# Side-chain swaps in a minibinder against MurR

The target is the HTH-type transcriptional regulator MurR from Lysinibacillus.

Target sequence: MNLLDRMRDQFHSFTEKEQVIASYIIQRTSIQNENITVLAKELNTSPATITRFCKKVGCKSFIEMKMELERGAAIHKSLNNQRT

Starting binder: MNFFGSFKSPRSAIRQYVLLMRLSLESGQIKRARKYRRKFKKFAKKNPKYRKEIEKILKEFDKKEKALLAAQ

The predicted pose of the binder on its target:
């Protein structure tokens, strides 16, 4: 189960702030260009809160979460190409 | 509480409100979905360029909520 599926499955258990963070991530195709300080300002929260959310969904850090999202996107694209 | 910082684009905010309402409704969190709806309506008042689009989205949300509750 990829990271986005885990976020959707856990959505009901998230606080309001966690749901705001999750919805931001789910709506985007990539967050590789986001740094944690800019994202925190966009979501009216702190980098510490975003880091805690990353750990809640099974990542060690925001950087690890970005890499897992990127890996999931690459795998999905590869599988679609194989089914031609 | 203000969910978004001052430099967030209105289009990004609209997409995020839609997801907040949809996902909370689909997970059975009606009270929280209605709270996100109220905040989205306040956002529409502050952003008159998008008001008609947002009111259409709110109408579609209300139809979905009514259909969901009627199916129970």
């Amino acid at each position: 189960m990829n990271l986005l599926d885990r976020m959707r499955d856990q959505f009901h258990s998230f606080t309001e702030k966690e749901q705001v963070i999750a919805s931001y991530i789910i709506q985007r195709t990539s967050i590789q260009n986001e740094n944690i300080t800019v994202l925190a300002k966009e979501l009216n929260t702190s980098p510490a809160t975003i880091t805690r959310f990353c750990k809640k969904v099974g990542c060690k850090s925001f950087i690890e979460m970005k890499m897992e999202l990127e890996r999931g996107a690459a795998i999905h694209k590869s599988l679609n190409n194989q089914r031609t | 509480m203000n969910f978004f910082g001052s430099f967030k684009s209105p289009r990004s905010a609209i997409r995020q409100y839609v997801l907040l309402m949809r996902l909370s409704l689909e997970s059975g969190q009606i009270k929280r979905a209605r709270k996100y709806r109220r905040k989205f309506k306040k956002f529409a008042k502050k952003n008159p360029k998008y008001r008609k689009e947002i009111e259409k989205i709110l109408k579609e949300f209300d139809k979905k909520e009514k259909a969901l509750l009627a199916a129970q």

All structures and binding outcomes here are computed predictions rather than measurements.

## F3Y

Phe3, in the binder's N-terminal loop, rests against target Val20. It seems from the prediction that the F3Y variant binds more strongly than the starting design. Tyr3 keeps that contact while also touching and hydrogen-bonding to target Glu16. The added hydroxyl probably suits a spot where a nonpolar side chain adjoins an acidic one. This variant becomes the baseline.

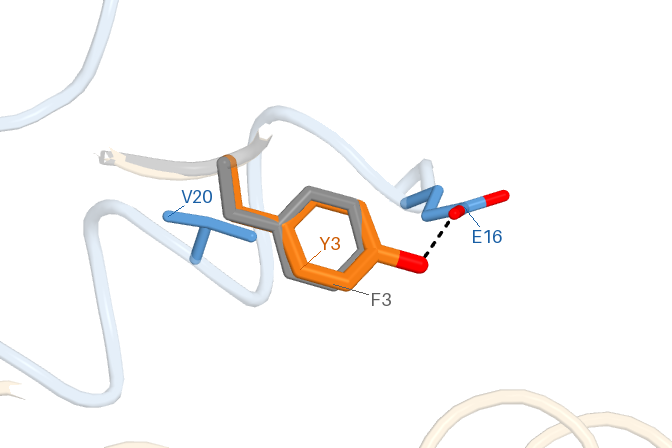
F3Y beside target Glu16 and Val20, with the old side chain gray, the new one orange and target residues blue. In every panel, a dashed line is a polar contact in that particular model; the description keeps to bonds found in a majority of the models.

## K35Y

Lys35, on the binder's second helix, lies against target Glu16 and forms a salt bridge with it. Computed for K35Y: weaker binding. Tyr35 still touches Glu16, with a hydrogen bond replacing the salt bridge. A bulky neutral ring may be a poor substitute for flexible lysine, and the swap is dropped.

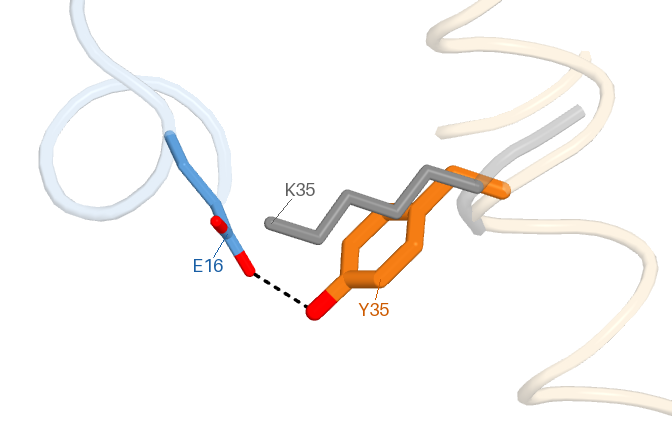
K35Y with target Glu16.

## K8R

The binder's loop residue Lys8 makes a salt bridge with target Glu42. Under K8R, the interface is expected to become neither stronger nor weaker. Arg8 leans on target Tyr24 and Glu42 without the salt bridge, so the new packing may simply offset the lost pairing. Lys8 stays.

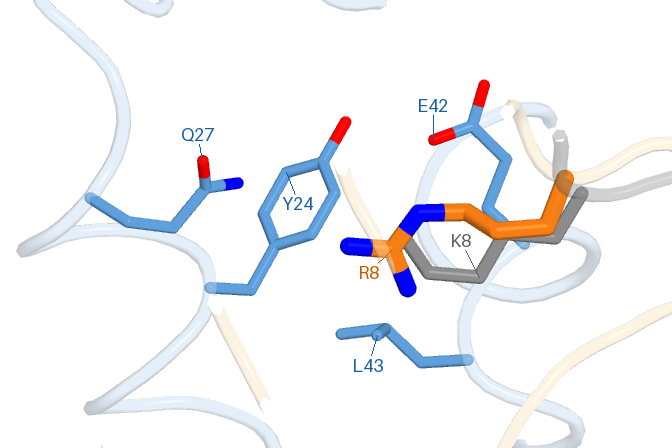
K8R among target Tyr24, Gln27, Glu42 and Leu43.

## L23F

Leu23, on the binder's first helix, contacts target Phe11. With L23F on the binder, predicted binding is flat against the baseline. The ring retains Phe11 and reaches target Arg8 and Ile26 as well. There appears to be room for a larger hydrophobic group but no reward for it, and leucine is kept.

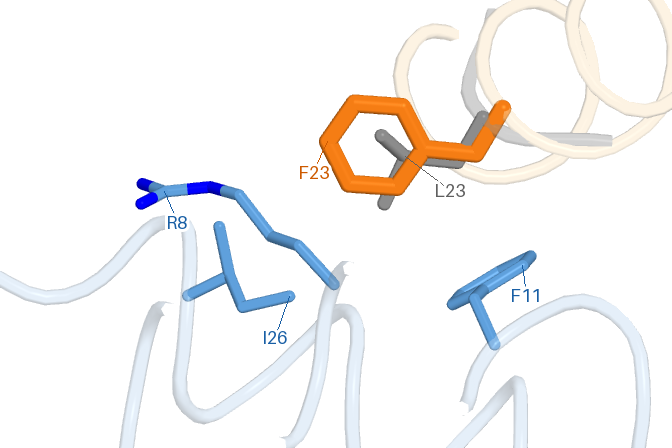
L23F with target Arg8, Phe11 and Ile26.

## L19F

One helical turn earlier, binder Leu19 sits against target Ser23, Ile26 and Gln27. The calculation flags L19F for a possible affinity loss. Phe19 meets the same residues, but hydrogen bonds disappear from binder Arg15 to target Gln27 and from binder Gln16 to the backbone of target Val20. Although other contacts form, the ring probably disturbs how the helix sits. Leu19 remains.

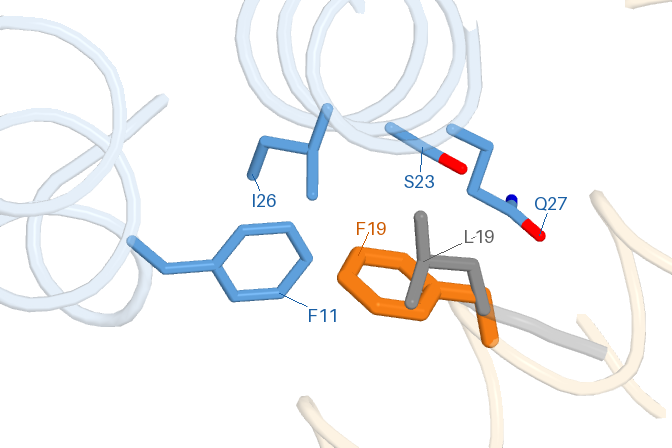
L19F near target Phe11, Ser23, Ile26 and Gln27.

## Y3I

Binder Tyr3 touches target Val20 and Glu16, hydrogen-bonding to the latter. In the model, the Y3I variant seems to bind less strongly than the baseline. Ile3 finds no lasting partner, and its loop neighbors Asn2 and Phe4 lose hold of target Asn44 and Leu43, respectively. The branched side chain apparently fails to anchor the loop, so tyrosine stays.

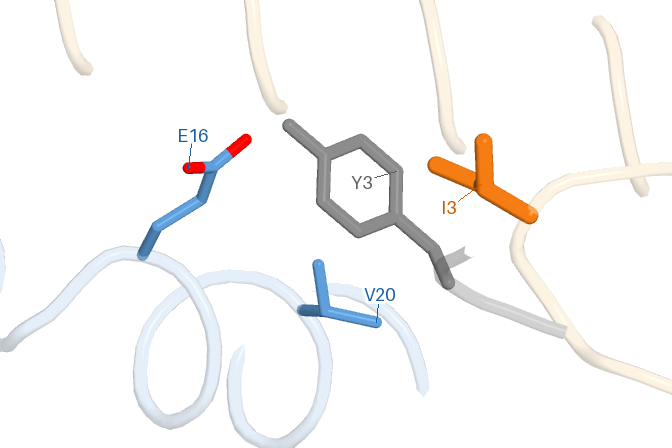
Y3I with target Glu16 and Val20.

## F7H

In the baseline, binder Phe7 is a loop residue with no persistent target contact. Computed for F7H: essentially unaltered binding. His7 is equally unengaged, which likely explains why a more polar ring matters so little. The baseline is unchanged.

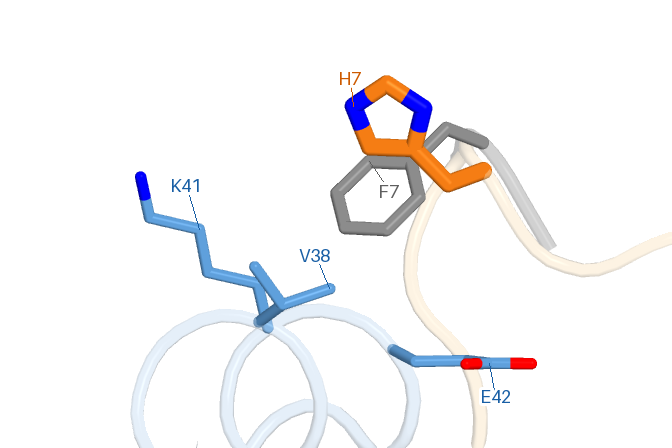
F7H near target Val38, Lys41 and Glu42.

## Q29N

Gln29, in the loop between binder helices, touches target His12 and hydrogen-bonds to its backbone and to target Gln19. Under Q29N, the modelled interface stays about as strong. The shorter Asn29 holds none of these contacts steadily. They may be worth little because water can satisfy the same polar groups. Gln29 is retained.

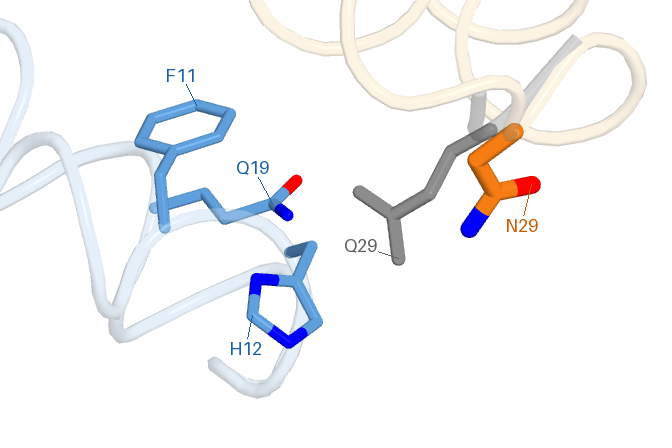
Q29N with target Phe11, His12 and Gln19.

## G5Q

Gly5 joins the binder's N-terminal loop to target Glu42 through a backbone-to-backbone hydrogen bond. G5Q on the binder brings predicted binding down from the baseline. Gln5 has no stable contact, and binder Asn2 also loses its backbone bond to target Asn44. Glycine probably permits a conformation or close approach that glutamine hinders, and it is kept.

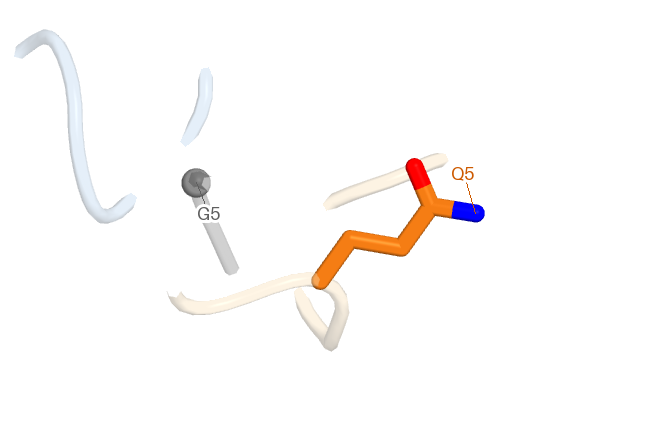
G5Q, with the old binder laid onto the new pose and no target residue close enough to be drawn.

## Q16T

Gln16, on the binder's first helix, lies against target Tyr24 and hydrogen-bonds to target Ser23 and the backbone of Val20. The prediction flags Q16T for a possible affinity gain. Thr16 gives up those bonds and nestles against Ser23 and Tyr24. Elsewhere, binder Arg15 settles against target Gln27, and binder Arg32 bonds to the backbone of target Phe14. A compact side chain may let the helix seat better. F3Y+Q16T becomes the baseline.

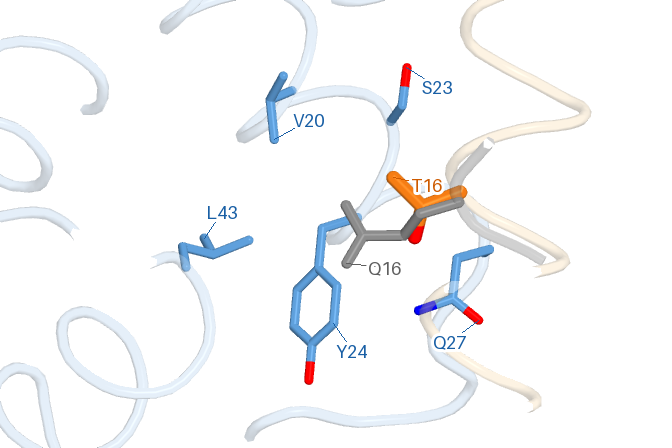
Q16T among target Val20, Ser23, Tyr24, Gln27 and Leu43.

## Y3N

Binder Tyr3 still spans target Glu16 and Val20. It seems that the Y3N variant binds about as strongly as the baseline, according to the model. Asn3 abandons both partners and bonds through its backbone to target Asn44. The loop shifts, with binder Ser6 and Phe7 replacing Gly5 at the backbone of target Glu42, and Phe7 covering Val20. This alternative arrangement, not seen with isoleucine, probably compensates for the missing ring. Tyr3 is carried forward.

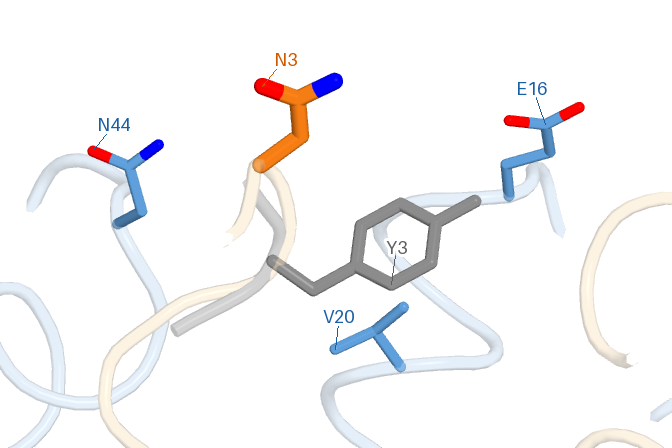
Y3N with target Glu16, Val20 and Asn44.

## L20N

Leu20, on the binder's first helix, fits against target Gln19, Val20 and Ser23. Computed for L20N: much weaker binding. Asn20 touches Val20 and hydrogen-bonds to Ser23 but loses Gln19. The new bond probably cannot repay the cost of removing water from an amide and giving up leucine's nonpolar surface. The swap is discarded.

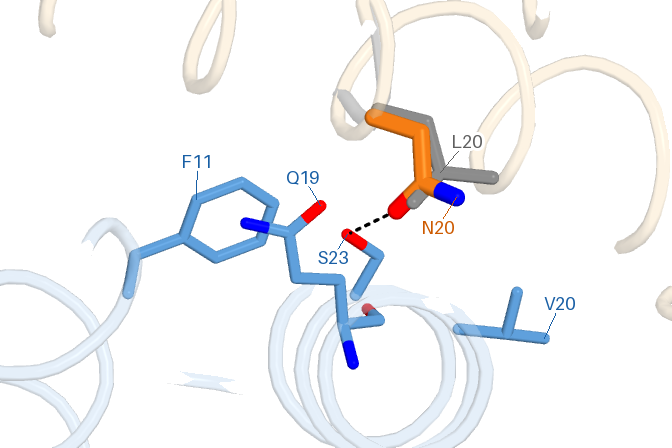
L20N among target Phe11, Gln19, Val20 and Ser23.

## R15K

Arg15, on the same binder helix, both touches and hydrogen-bonds to target Gln27. Under R15K, the interface is predicted to keep roughly its strength. Lys15 preserves the packing without the bond, suggesting that a long side chain alongside Gln27 is enough. Arg15 stays.

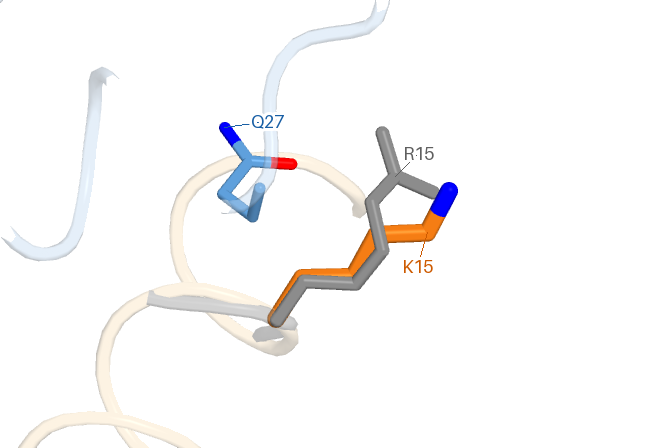
R15K with target Gln27.

## T16E

Binder Thr16 is tucked against target Ser23 and Tyr24. With T16E on the binder, modelled binding falls sharply. The glutamate hydrogen-bonds to Ser23 and the Tyr24 backbone and touches Tyr24 and Gln27, while binder Arg15 loses its bond to target Gln27. Similarly sized glutamine was less damaging here, so the likely problem is a partly buried negative charge with no positive target partner. Threonine is retained.

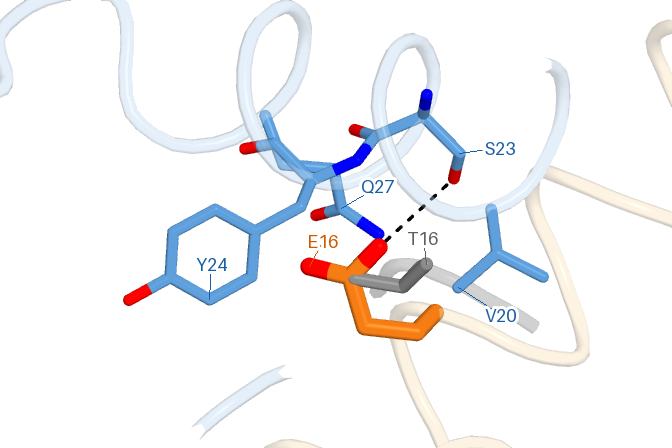
T16E among target Val20, Ser23, Tyr24 and Gln27.

## L20Q

This swap again replaces binder Leu20, which covers target Gln19, Val20 and Ser23. The calculation flags L20Q for a large possible affinity loss. Gln20 only grazes target Phe11 and Gln19. Amides of different lengths both fare badly, which points to a need for hydrophobic packing here. Leu20 remains.

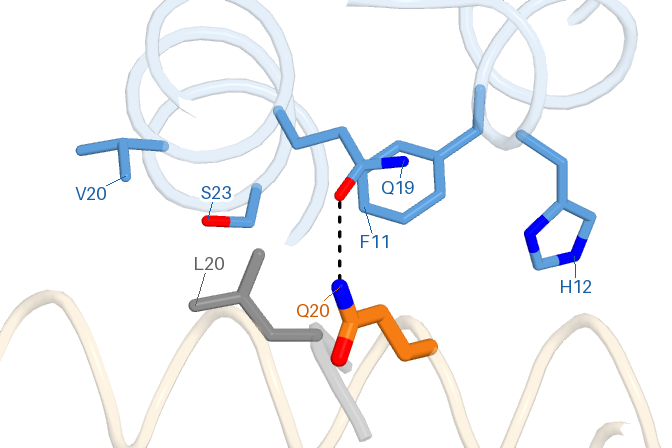
L20Q near target Phe11, His12, Gln19, Val20 and Ser23.

## S24G

Ser24, on the binder's first helix, just brushes target Phe11. The G-containing variant S24G seems, in the prediction, to bind about as strongly as the baseline. Gly24 makes the same marginal contact, so the serine side chain probably contributes little. The baseline stands.

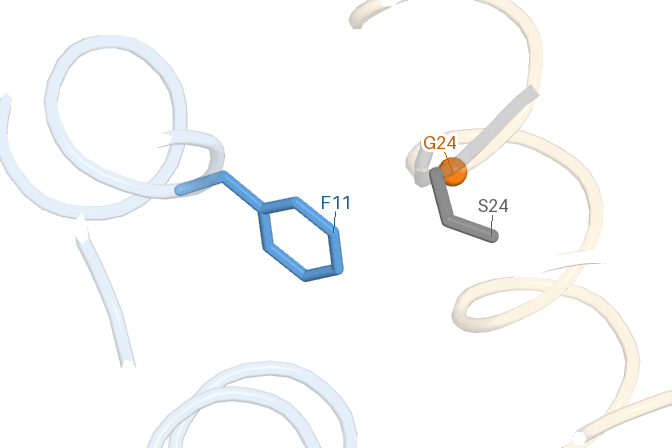
S24G with target Phe11.

## K35H

Binder Lys35 still packs and pairs its charge with target Glu16. Computed for K35H: little change in binding. His35 offers Glu16 only a hydrogen bond. The salt bridge thus appears dispensable, and tyrosine's earlier penalty may reflect bulk or shape more than lost charge. Lys35 is kept.

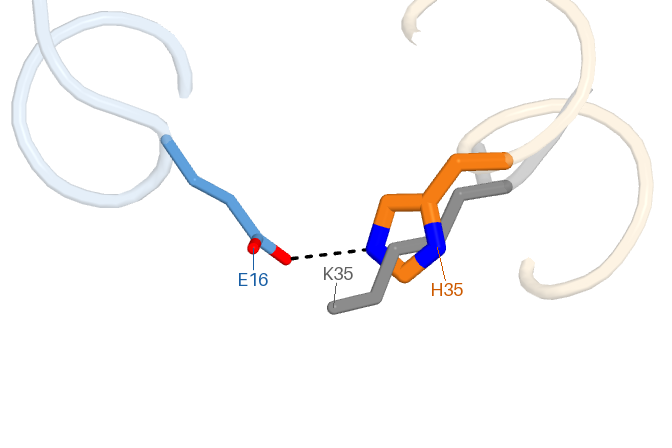
K35H with target Glu16.

## R32Y

Arg32, on the binder's second helix, lies across target Glu16 and Gln19, hydrogen-bonding to Gln19 and the backbone of Phe14. Under R32Y, the interface is expected to weaken. Tyr32 retains only the contact with Glu16. A rigid ring with one hydroxyl probably cannot reproduce the reach and multiple donors of arginine, which stays.

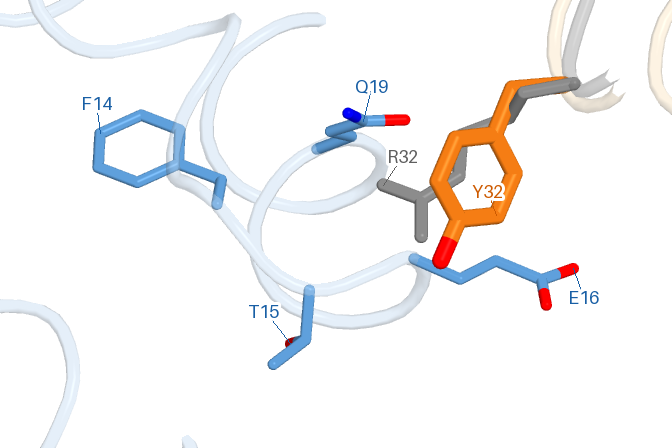
R32Y among target Phe14, Thr15, Glu16 and Gln19.

## Q29R

Binder Gln29 now hydrogen-bonds to target Gln19 and the backbone of His12. Q29R on the binder leaves predicted binding level with the baseline. Arg29 keeps only the His12 bond, and binder Arg32 loses its bond to target Phe14. Together with the asparagine variant, this suggests a tolerant position. The swap is not adopted.

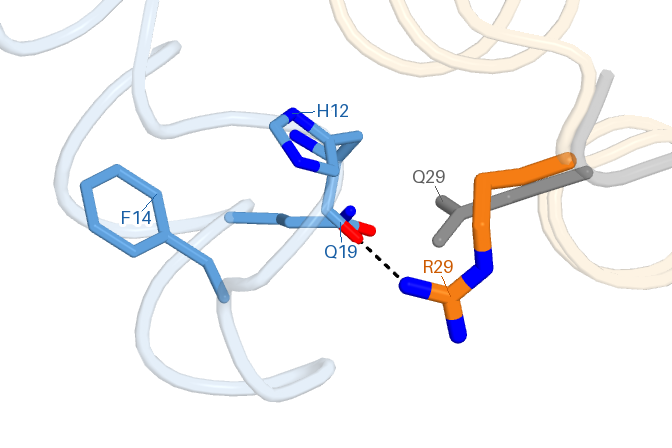
Q29R with target His12, Phe14 and Gln19.

## F3Y+Q16T and what MurR asks of a binder

The best design overall is F3Y+Q16T, with a confidently modelled interface and much stronger predicted binding than the starting design.

Final binder: MNYFGSFKSPRSAIRTYVLLMRLSLESGQIKRARKYRRKFKKFAKKNPKYRKEIEKILKEFDKKEKALLAAQ

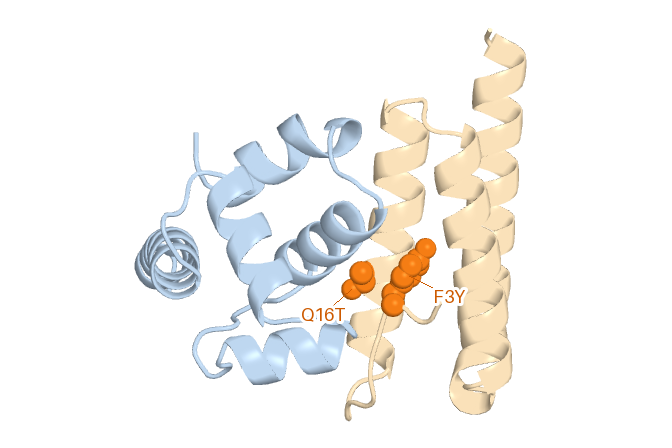
The whole final complex, with the target pale blue, the binder pale orange and side chains that differ from the start as orange spheres.

The predictions favor a binder helix fitted closely against the target surface from Gln19 to Gln27. Binder position 20 needs a hydrophobic side chain such as leucine, position 19 prefers leucine to phenylalanine, and position 16 does best with compact, uncharged threonine.

Around this core, they favor binder Tyr3 across target Glu16 and Val20, although asparagine can match it with a rearranged loop. Binder Gly5 supports backbone pairing with target Glu42, and binder Arg32 supplies hydrogen bonds to target Phe14 and Gln19. Binder positions 7, 8, 15, 23, 24 and 29 tolerate the swaps tried, and position 35 accepts lysine or histidine.

The changes most strongly disfavored are amides at binder position 20 and a negative charge at 16, even when they add hydrogen bonds. Isoleucine at 3, glutamine at 5 and tyrosine at 32 or 35 are also best avoided.